Scientist: What surface of the target does this binder cover?

Colleague: The target is a protein adenylyltransferase, possibly just one domain of it. The binder, a nanobody, covers a largely hydrophobic patch formed by a helix and a neighboring strand, with an acidic loop at one edge. All the structures and binding changes here are computed, not measured.

Scientist: Here is the target sequence: MPTAIDLVTLLQRQIDVISREYGIRRIGLFGSVARGDDGAESDIDVLVEFADPVVTLDRYMDLKFCLEDLFGRRVGLVIRGTLKPRIRRSVEEETVYVEVPAPVL

And the starting nanobody: QVQLQESGGGLVQPGGSLRLSCAASGSISGFNLLGWYRQAPGKQRELVAAIFGDGLTLYADSVKGRFTISRDNAKNTVYLQMNSLKPEDTAVYYCTAEGPGRALEYWGQGTQVTVSS

In silico complex, binder last:
């Protein structure tokens, strides 16, 4: 069973392409995978912050499918800005982040 | 567990309007995504409108400016206001709710929308 570190490593290998294609500022894994209590059928919870606050539904869905193809498992993709403030802190505290390259100007 | 039931579909002329409702058997607050998919004959399902978390609404380009998603948490109901309808909007429309983690995904049974002269 892949650990959070294994899944972060998979994403890290592709992050240069993925972050540029989808405009990602920060991305990481949270939830049961990050806590180490996931089962084989558990979804992978992903927290994303887009660099541009204007996000299209097509970009969101394309990223979700891209991550599902990468991990071979279903992905719950959460946009950081949509979390309620009281939940946001706990989600961010457990999130295992990938190192995203600095944005190109 | 939450059950979702769509209503408000029907036959409408091009340029007309419909309002779809999605009644939930429980609270709809706390979901990551509340949305409307549609599936036309012979095509794959398409997410056309969604409310994320605290209320960010996003739309597919094909419906942007014509459709408006909204919710009433007190009534546990999600709405889709569809204006300026086109024959291309003809489909079965499904309400969906997705929590953190895909395992909490819920779907309604669908309501038919037909846009025809």
């Amino acid at each position: 069973m892949p650990t959070a570190i294994d899944l972060v490593t998979l994403l890290q290998r592709q992050i240069d392409v993925i972050s540029r294609e989808y405009g990602i500022r920060r991305i990481g894994l949270f939830g049961s995978v990050a806590r180490g209590d996931d089962g084989a059928e558990s979804d992978i919870d992903v927290l994303v912050e887009f660099a541009d606050p204007v996000v299209t539904l097509d970009r969101y869905m394309d990223l979700k499918f891209c991550l599902e193809d990468l991990f071979g498992r279903r992905v719950g993709l959460v946009i950081r800005g949509t979390l309620k403030p009281r939940i946001r802190r706990s989600v961010e505290e457990e999130t295992v982040y990938v190192e995203v390259p600095a944005p190109v100007l | 567990q939450v059950q979702l039931q769509e209503s408000g579909g029907g036959l409408v002329q091009p340029g007309g309007s419909l309002r779809l409702s999605c009644a939930a058997s429980g609270s709809i607050s706390g979901f990551n995504l509340l949305g409307w998919y549609r599936q036309a004959p012979g095509k794959q399902r398409e997410l056309v409108a969604a409310i994320f978390g605290d209320g960010l609404t996003l739309y597919a380009d094909s419906v942007k400016g014509r459709f408006t998603i909204s919710r009433d948490n007190a009534k546990n109901t999600v709405y889709l206001q569809m204006n300026s309808l086109k024959p291309e909007d003809t489909a079965v429309y499904y309400c969906t709710a997705e929590g953190p983690g895909r395992a909490l995904e819920y779907w309604g049974q669908g309501t038919q929308v037909t846009v025809s002269s």

Numbering sequentially along each chain, without an antibody scheme, what touches what?

Colleague: The binder's Leu33, Leu47, Phe52 and Leu58 cover the target's helix around Leu57, Tyr60 and Met61. The binder's Asn32 and Asp54 hydrogen-bond to the backbone of target Leu77 and Thr82, respectively. In CDR3, Glu98 forms a salt bridge with target Lys64, and the loop's backbone bonds to target Asp43 and Asp45.

Scientist: Would Gly53Ala with Asp54Asn, both in CDR2, be a gain or a loss for binding?

Colleague: A predicted loss. Ala53 only grazes the target, and Asn54 trades the backbone bond with target Thr82 for one to Gly81. The binder's Asn32 leaves target Leu77 and Val78 for Thr82, and its Phe52 loses target Leu57. Loosening that hold on strand and helix may be the cost.

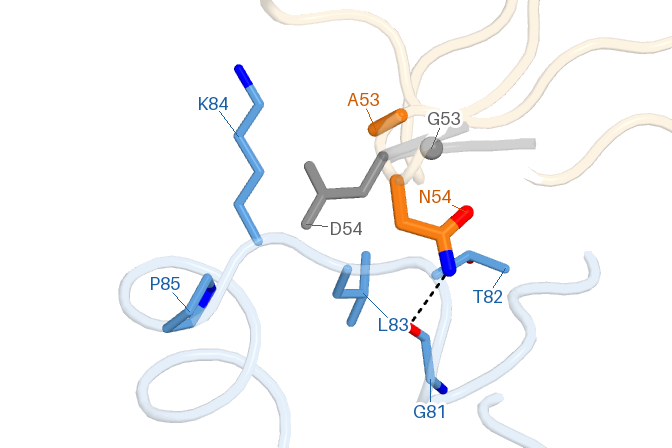
Gly53Ala and Asp54Asn near target Gly81, Thr82 and Lys84, with old side chains gray, new ones orange and target residues blue. In every panel, a dashed line is a polar contact in that particular model; the text follows the consensus of the predictions, so the two can differ.

Scientist: Are Phe52Val and Gly53Pro likely to make the starting binder stickier?

Colleague: Yes, likely stickier, and this becomes the running best. Phe52 reached target Leu57, Tyr60, Ile79 and Thr82, whereas Val52 keeps only Tyr60, and Pro53 brushes the strand. The binder shifts, bringing its Leu33 against target Met61, its Leu58 against Tyr60 and its Asn32 over to Asp43. A smaller side chain and a stiffer loop may let it settle better.

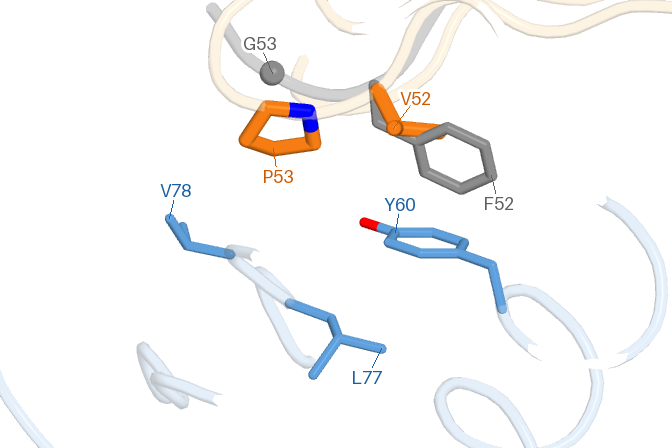
Phe52Val and Gly53Pro near target Tyr60, Leu77 and Val78, with the old binder laid onto the new pose.

Scientist: Is the variant with Gly99Lys and Leu104Asp, in CDR3, a stronger binder?

Colleague: No, it is predicted to bind about as well, so the running best stays. Gly99's backbone bond to target Arg74 disappears, and Lys99 finds no lasting partner. Asp104 comes just within reach of Arg74, where leucine had no steady contact. That bond may be dispensable, or the opposite charge may compensate.

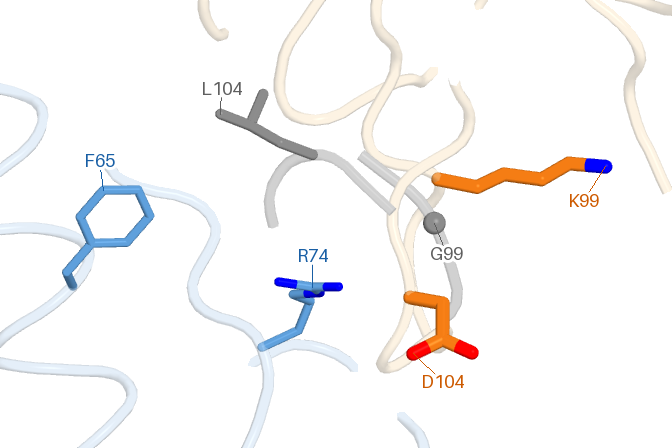
Gly99Lys and Leu104Asp near target Phe65 and Arg74.

Scientist: Would you expect Pro53Gly with Gly99Pro to help the binder engage?

Colleague: No, they should hinder engagement badly. Gly53 gives up proline's light contact along the target's strand, retaining only a touch on Thr82, and the pose shifts. Pro99 has no backbone NH and loses the bond to target Arg74. The previous design lost that bond harmlessly, so I suspect loop shape, in either CDR.

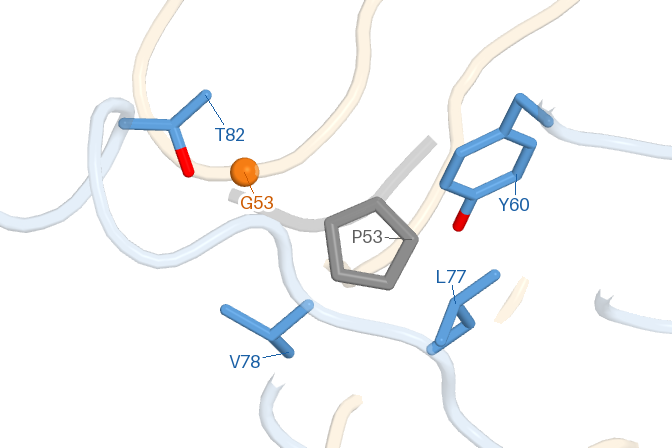
Pro53Gly near target Tyr60, Leu77, Val78 and Thr82.

Scientist: Weaker or stronger: the binder with Asp54Asn and Pro100Ile?

Colleague: Weaker, by prediction. Asn54 makes a backbone bond with target Thr82, which aspartate was only skimming, and Ile100 reaches target Phe30, where proline had no partner. But the binder adopts a different pose, so these contacts aren't simply additions to the old interface. Removing proline may unsettle CDR3.

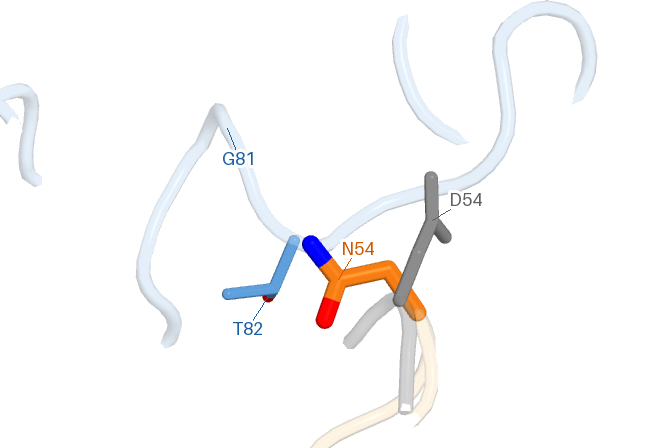
Asp54Asn near target Gly81 and Thr82, with the old binder laid onto the new pose.

Scientist: Should I expect Val52Ala with Tyr59Phe to leave binding intact, or change it?

Colleague: Expect a large change for the worse, with no reliable placement of the binder. Val52 rested against target Tyr60, and alanine may be too short to fill that space. The binder's Tyr59, which just reached target Leu57, also loses its hydroxyl.

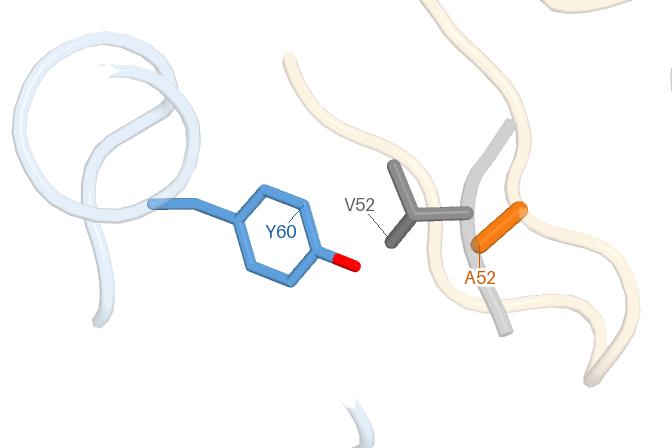
Val52Ala near target Tyr60, with the variant laid onto the earlier pose.

Scientist: Would Leu33Ile in CDR1 with Leu56Phe in CDR2 be a gain or a loss?

Colleague: A computed loss. Ile33 meets target Met61 and Lys64 just as leucine did, and Phe56 adds target Ile79 to the existing Thr82 contact. Nothing in those contacts explains the decline.

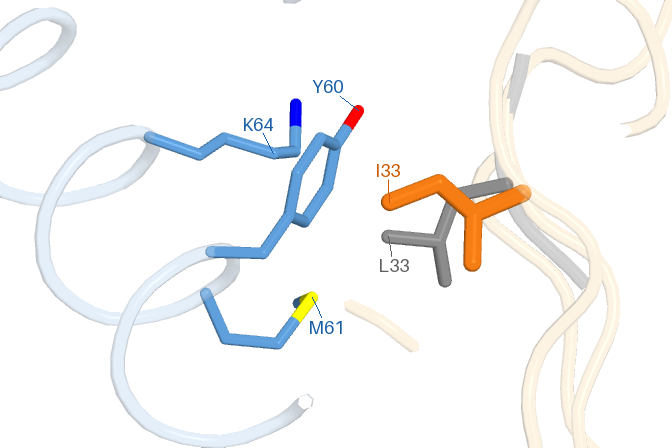
Leu33Ile near target Tyr60, Met61 and Lys64.

Scientist: Is Leu33Ile with Phe31Met likely to make it stickier?

Colleague: No, likely less sticky. Neither side chain at binder position 31 holds on to the target, and Ile33 again keeps target Met61 and Lys64. With Leu33Ile shared by both weaker designs, its branching close to the backbone may fit poorly, though it never appears alone.

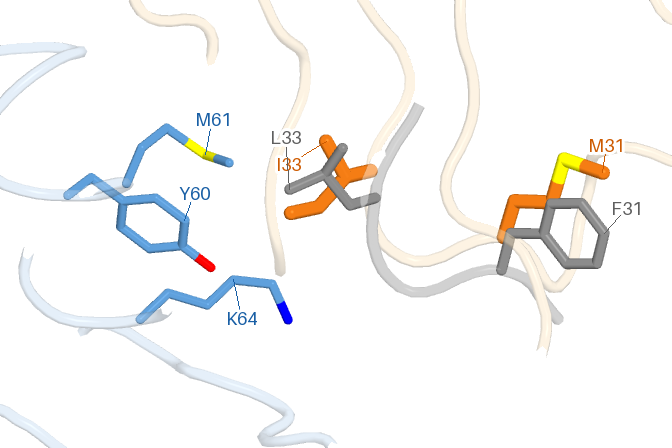
Leu33Ile and Phe31Met, with target Tyr60, Met61 and Lys64.

Scientist: Is the variant with Phe31Met and Asp54Asn a stronger binder?

Colleague: Yes, it is predicted to be stronger, and both mutations go into the running best. Met31 still has no steady target contact. Asp54 only skimmed target Val78, Thr82 and Leu83, whereas Asn54 nestles against Thr82 and hydrogen-bonds to it. The binder's Leu56 also gains target Ile79. A neutral amide plausibly suits this hydrophobic rim better than a charge. Still, Asp54Asn appeared in weaker designs earlier, so its company matters, and Met31 may contribute.

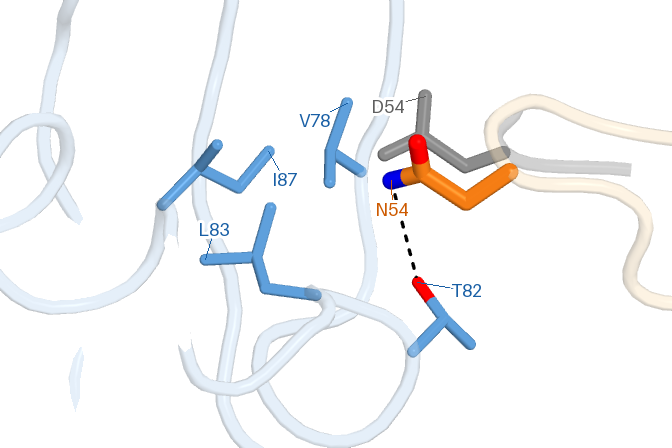
Asp54Asn near target Val78, Thr82, Leu83 and Ile87.

Scientist: Would you expect Leu33Glu with Val52Leu to help it engage?

Colleague: No, they should hinder it severely, and no convincing pose emerges. Leu33 lay against target Met61, and Val52 against Tyr60. Glutamate would bring a charge onto that greasy surface, while the longer leucine could crowd the tyrosine.

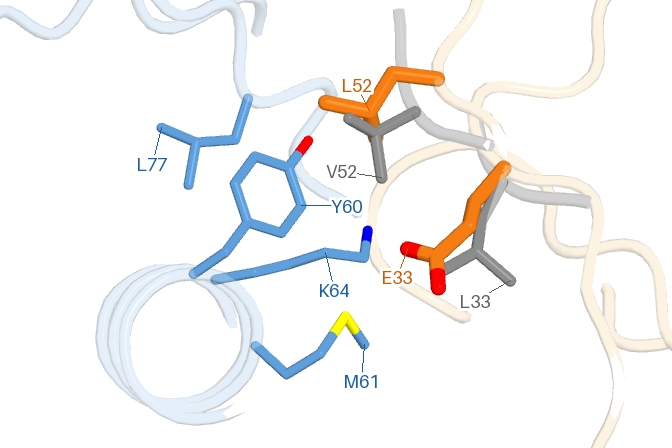
Leu33Glu and Val52Leu near target Tyr60, Met61 and Lys64, with the variant laid onto the earlier pose.

Scientist: Weaker or stronger: Ala50Pro with Leu56Ser?

Colleague: Much weaker in the prediction, with the docking left uncertain. Leu56 covered target Ile79 and Thr82, which a small, polar serine can hardly do. Ala50 only brushed target Leu57, but proline there could disrupt the nanobody's own strand leading into CDR2.

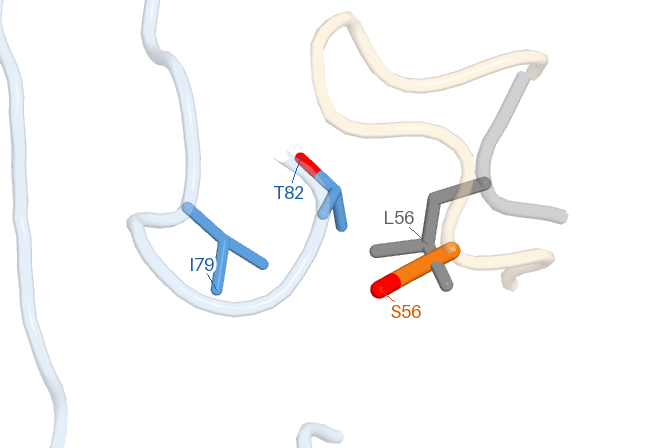
Leu56Ser near target Ile79 and Thr82, with the variant laid onto the earlier pose.

Scientist: Should I expect Leu58Asn with Tyr59Pro to leave binding intact?

Colleague: Expect it to get far worse, as the model can't settle on a pose. Leu58 bridged target Leu57 and Tyr60, and asparagine is a poor substitute on such a nonpolar face. Tyr59 had little contact, but proline may distort the binder's backbone beside that spot.

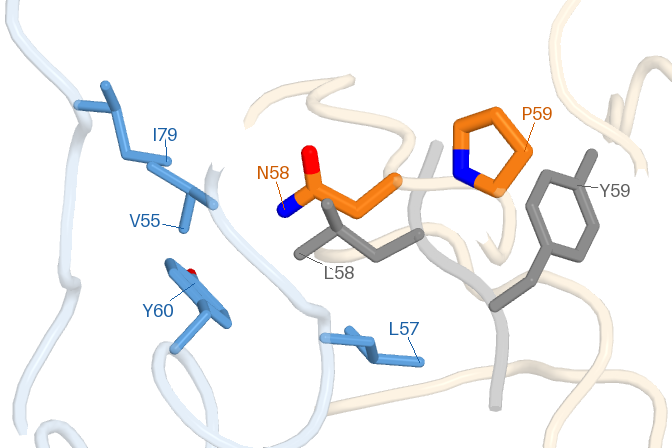
Leu58Asn and Tyr59Pro near target Val55, Leu57, Tyr60 and Ile79.

Scientist: Would Ala50Gly with Tyr59Phe be a gain or a loss?

Colleague: A predicted loss. Gly50 gives up alanine's light touch on target Leu57, while Phe59 grazes it as tyrosine did. The missing methyl could leave a gap or loosen the binder's strand, though the missing hydroxyl may matter too.

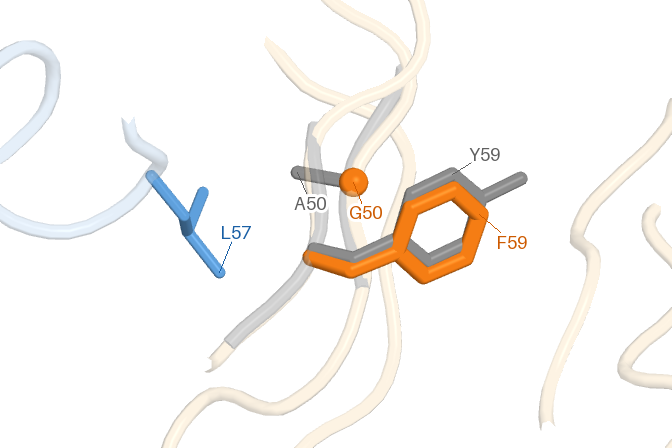
Tyr59Phe and Ala50Gly near target Leu57.

Scientist: Are Pro53Ser and Asn54Asp likely to make it stickier?

Colleague: No, likely far less sticky. Ser53 swaps proline's packing against target Val78 for hydrogen bonds to the backbone of Leu77 and Ile79 and contact with Thr82. Asp54 loses asparagine's hold on Thr82, and the binder's Leu56 slips off Ile79. The new bonds apparently can't repay the lost packing and the returning charge.

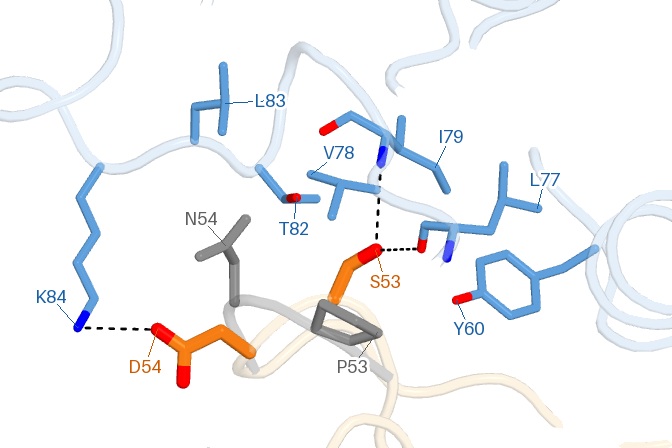
Pro53Ser and Asn54Asp near target Leu77, Val78, Ile79 and Thr82.

Scientist: Is the variant with Asn54Val and Leu58Phe a stronger binder?

Colleague: No, it is modelled as far weaker. Valine can't supply asparagine's side-chain hydrogen bonding, and it leaves target Thr82 for Gly76 and Val78. Phe58 keeps target Leu57 and Tyr60 and adds Thr56, but the whole binder sits differently. Either the lost polar anchor or the bulkier ring could displace it.

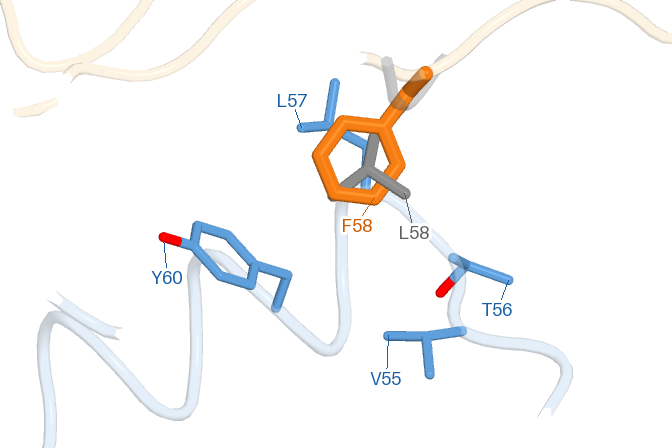
Leu58Phe near target Val55, Thr56, Leu57 and Tyr60.

Scientist: Would you expect Pro53Lys with Tyr59Asp to help engagement?

Colleague: No, they should hinder it. Lys53 keeps target Val78, adds Gly76 and forms a salt bridge with Asp45, while Asp59 only brushes Leu57, as tyrosine did. However, the binder's Asn54 no longer nestles against target Thr82, bonding to its backbone instead, and Leu56 loses Ile79. An exposed salt bridge may be worth less than that snug CDR2 fit.

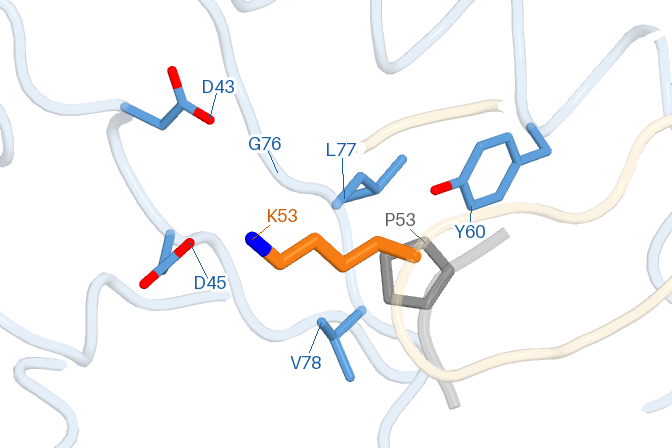
Pro53Lys near target Asp43, Asp45, Gly76 and Val78.

Scientist: Weaker or stronger: Val52Leu with Gly101Ile?

Colleague: Far weaker, by prediction, and without a trustworthy pose. Leucine may again overfill valine's place against target Tyr60. Gly101 bonded through its backbone to target Asp43, and a bulky, branched residue could prevent that close approach.

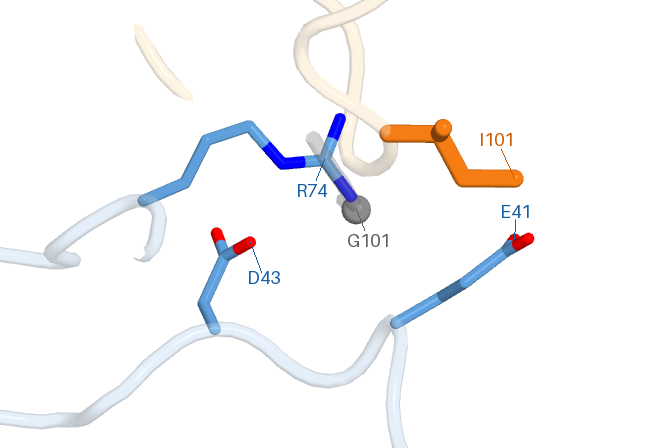
Gly101Ile near target Glu41, Asp43 and Arg74.

Scientist: Should I expect Leu58Ile with Gly99Ala to leave binding intact, or change it?

Colleague: Expect a sharp change for the worse, with no clear binding position. Isoleucine is as hydrophobic as Leu58, but its shape may not match target Leu57 and Tyr60. Gly99 only grazed target Asp43, and since lysine was tolerated there earlier, alongside another mutation, I lean toward position 58 as the cause.

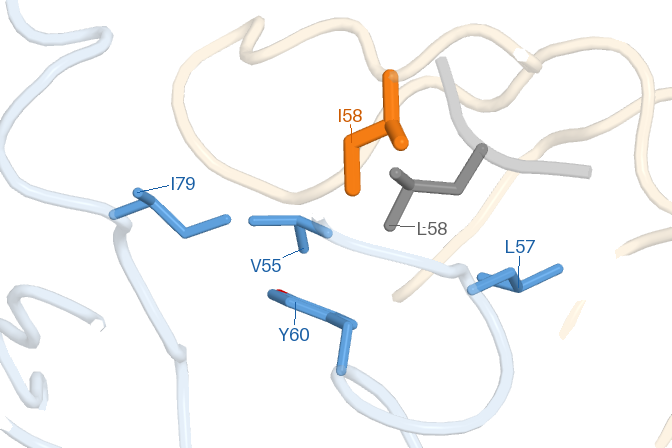
Leu58Ile near target Val55, Leu57, Tyr60 and Ile79.

Scientist: Which design comes out best overall?

Colleague: The one carrying Phe31Met, Phe52Val, Gly53Pro and Asp54Asn. It is predicted to bind far better than the start, with moderate confidence in the modelled interface.

Its sequence is: QVQLQESGGGLVQPGGSLRLSCAASGSISGMNLLGWYRQAPGKQRELVAAIVPNGLTLYADSVKGRFTISRDNAKNTVYLQMNSLKPEDTAVYYCTAEGPGRALEYWGQGTQVTVSS

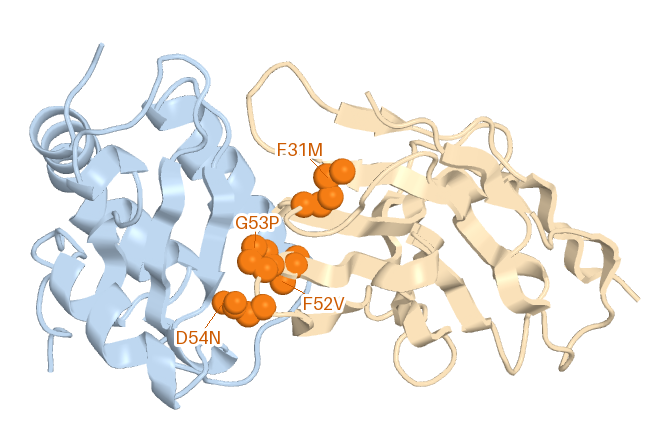
The final complex, with the target pale blue, the binder pale orange and the side chains that differ from the start as orange spheres.

Scientist: So what does this target want from a binder?

Colleague: The predictions favor closely fitted aliphatic side chains over the target's Leu57, Tyr60 and Met61: leucines at binder positions 33, 47 and 58, and valine at 52. Beside that patch, they favor Pro53 against target Val78, a neutral Asn54 bonding to Thr82, and Leu56 covering Ile79 and Thr82. At the polar edge, the best design keeps Asn32 and the Gly101 backbone bonded to target Asp43, and Glu98 paired with Lys64, although the like-charged target Glu68 is close.

They disfavor polar or charged replacements for leucines 33, 56 and 58, resizing Val52, and prolines at 50 or 59. Even swapping leucine for isoleucine looks risky, as does giving up the fit around Pro53 for an extra hydrogen bond or salt bridge. Since the mutations all come in pairs, each single-position preference remains an inference.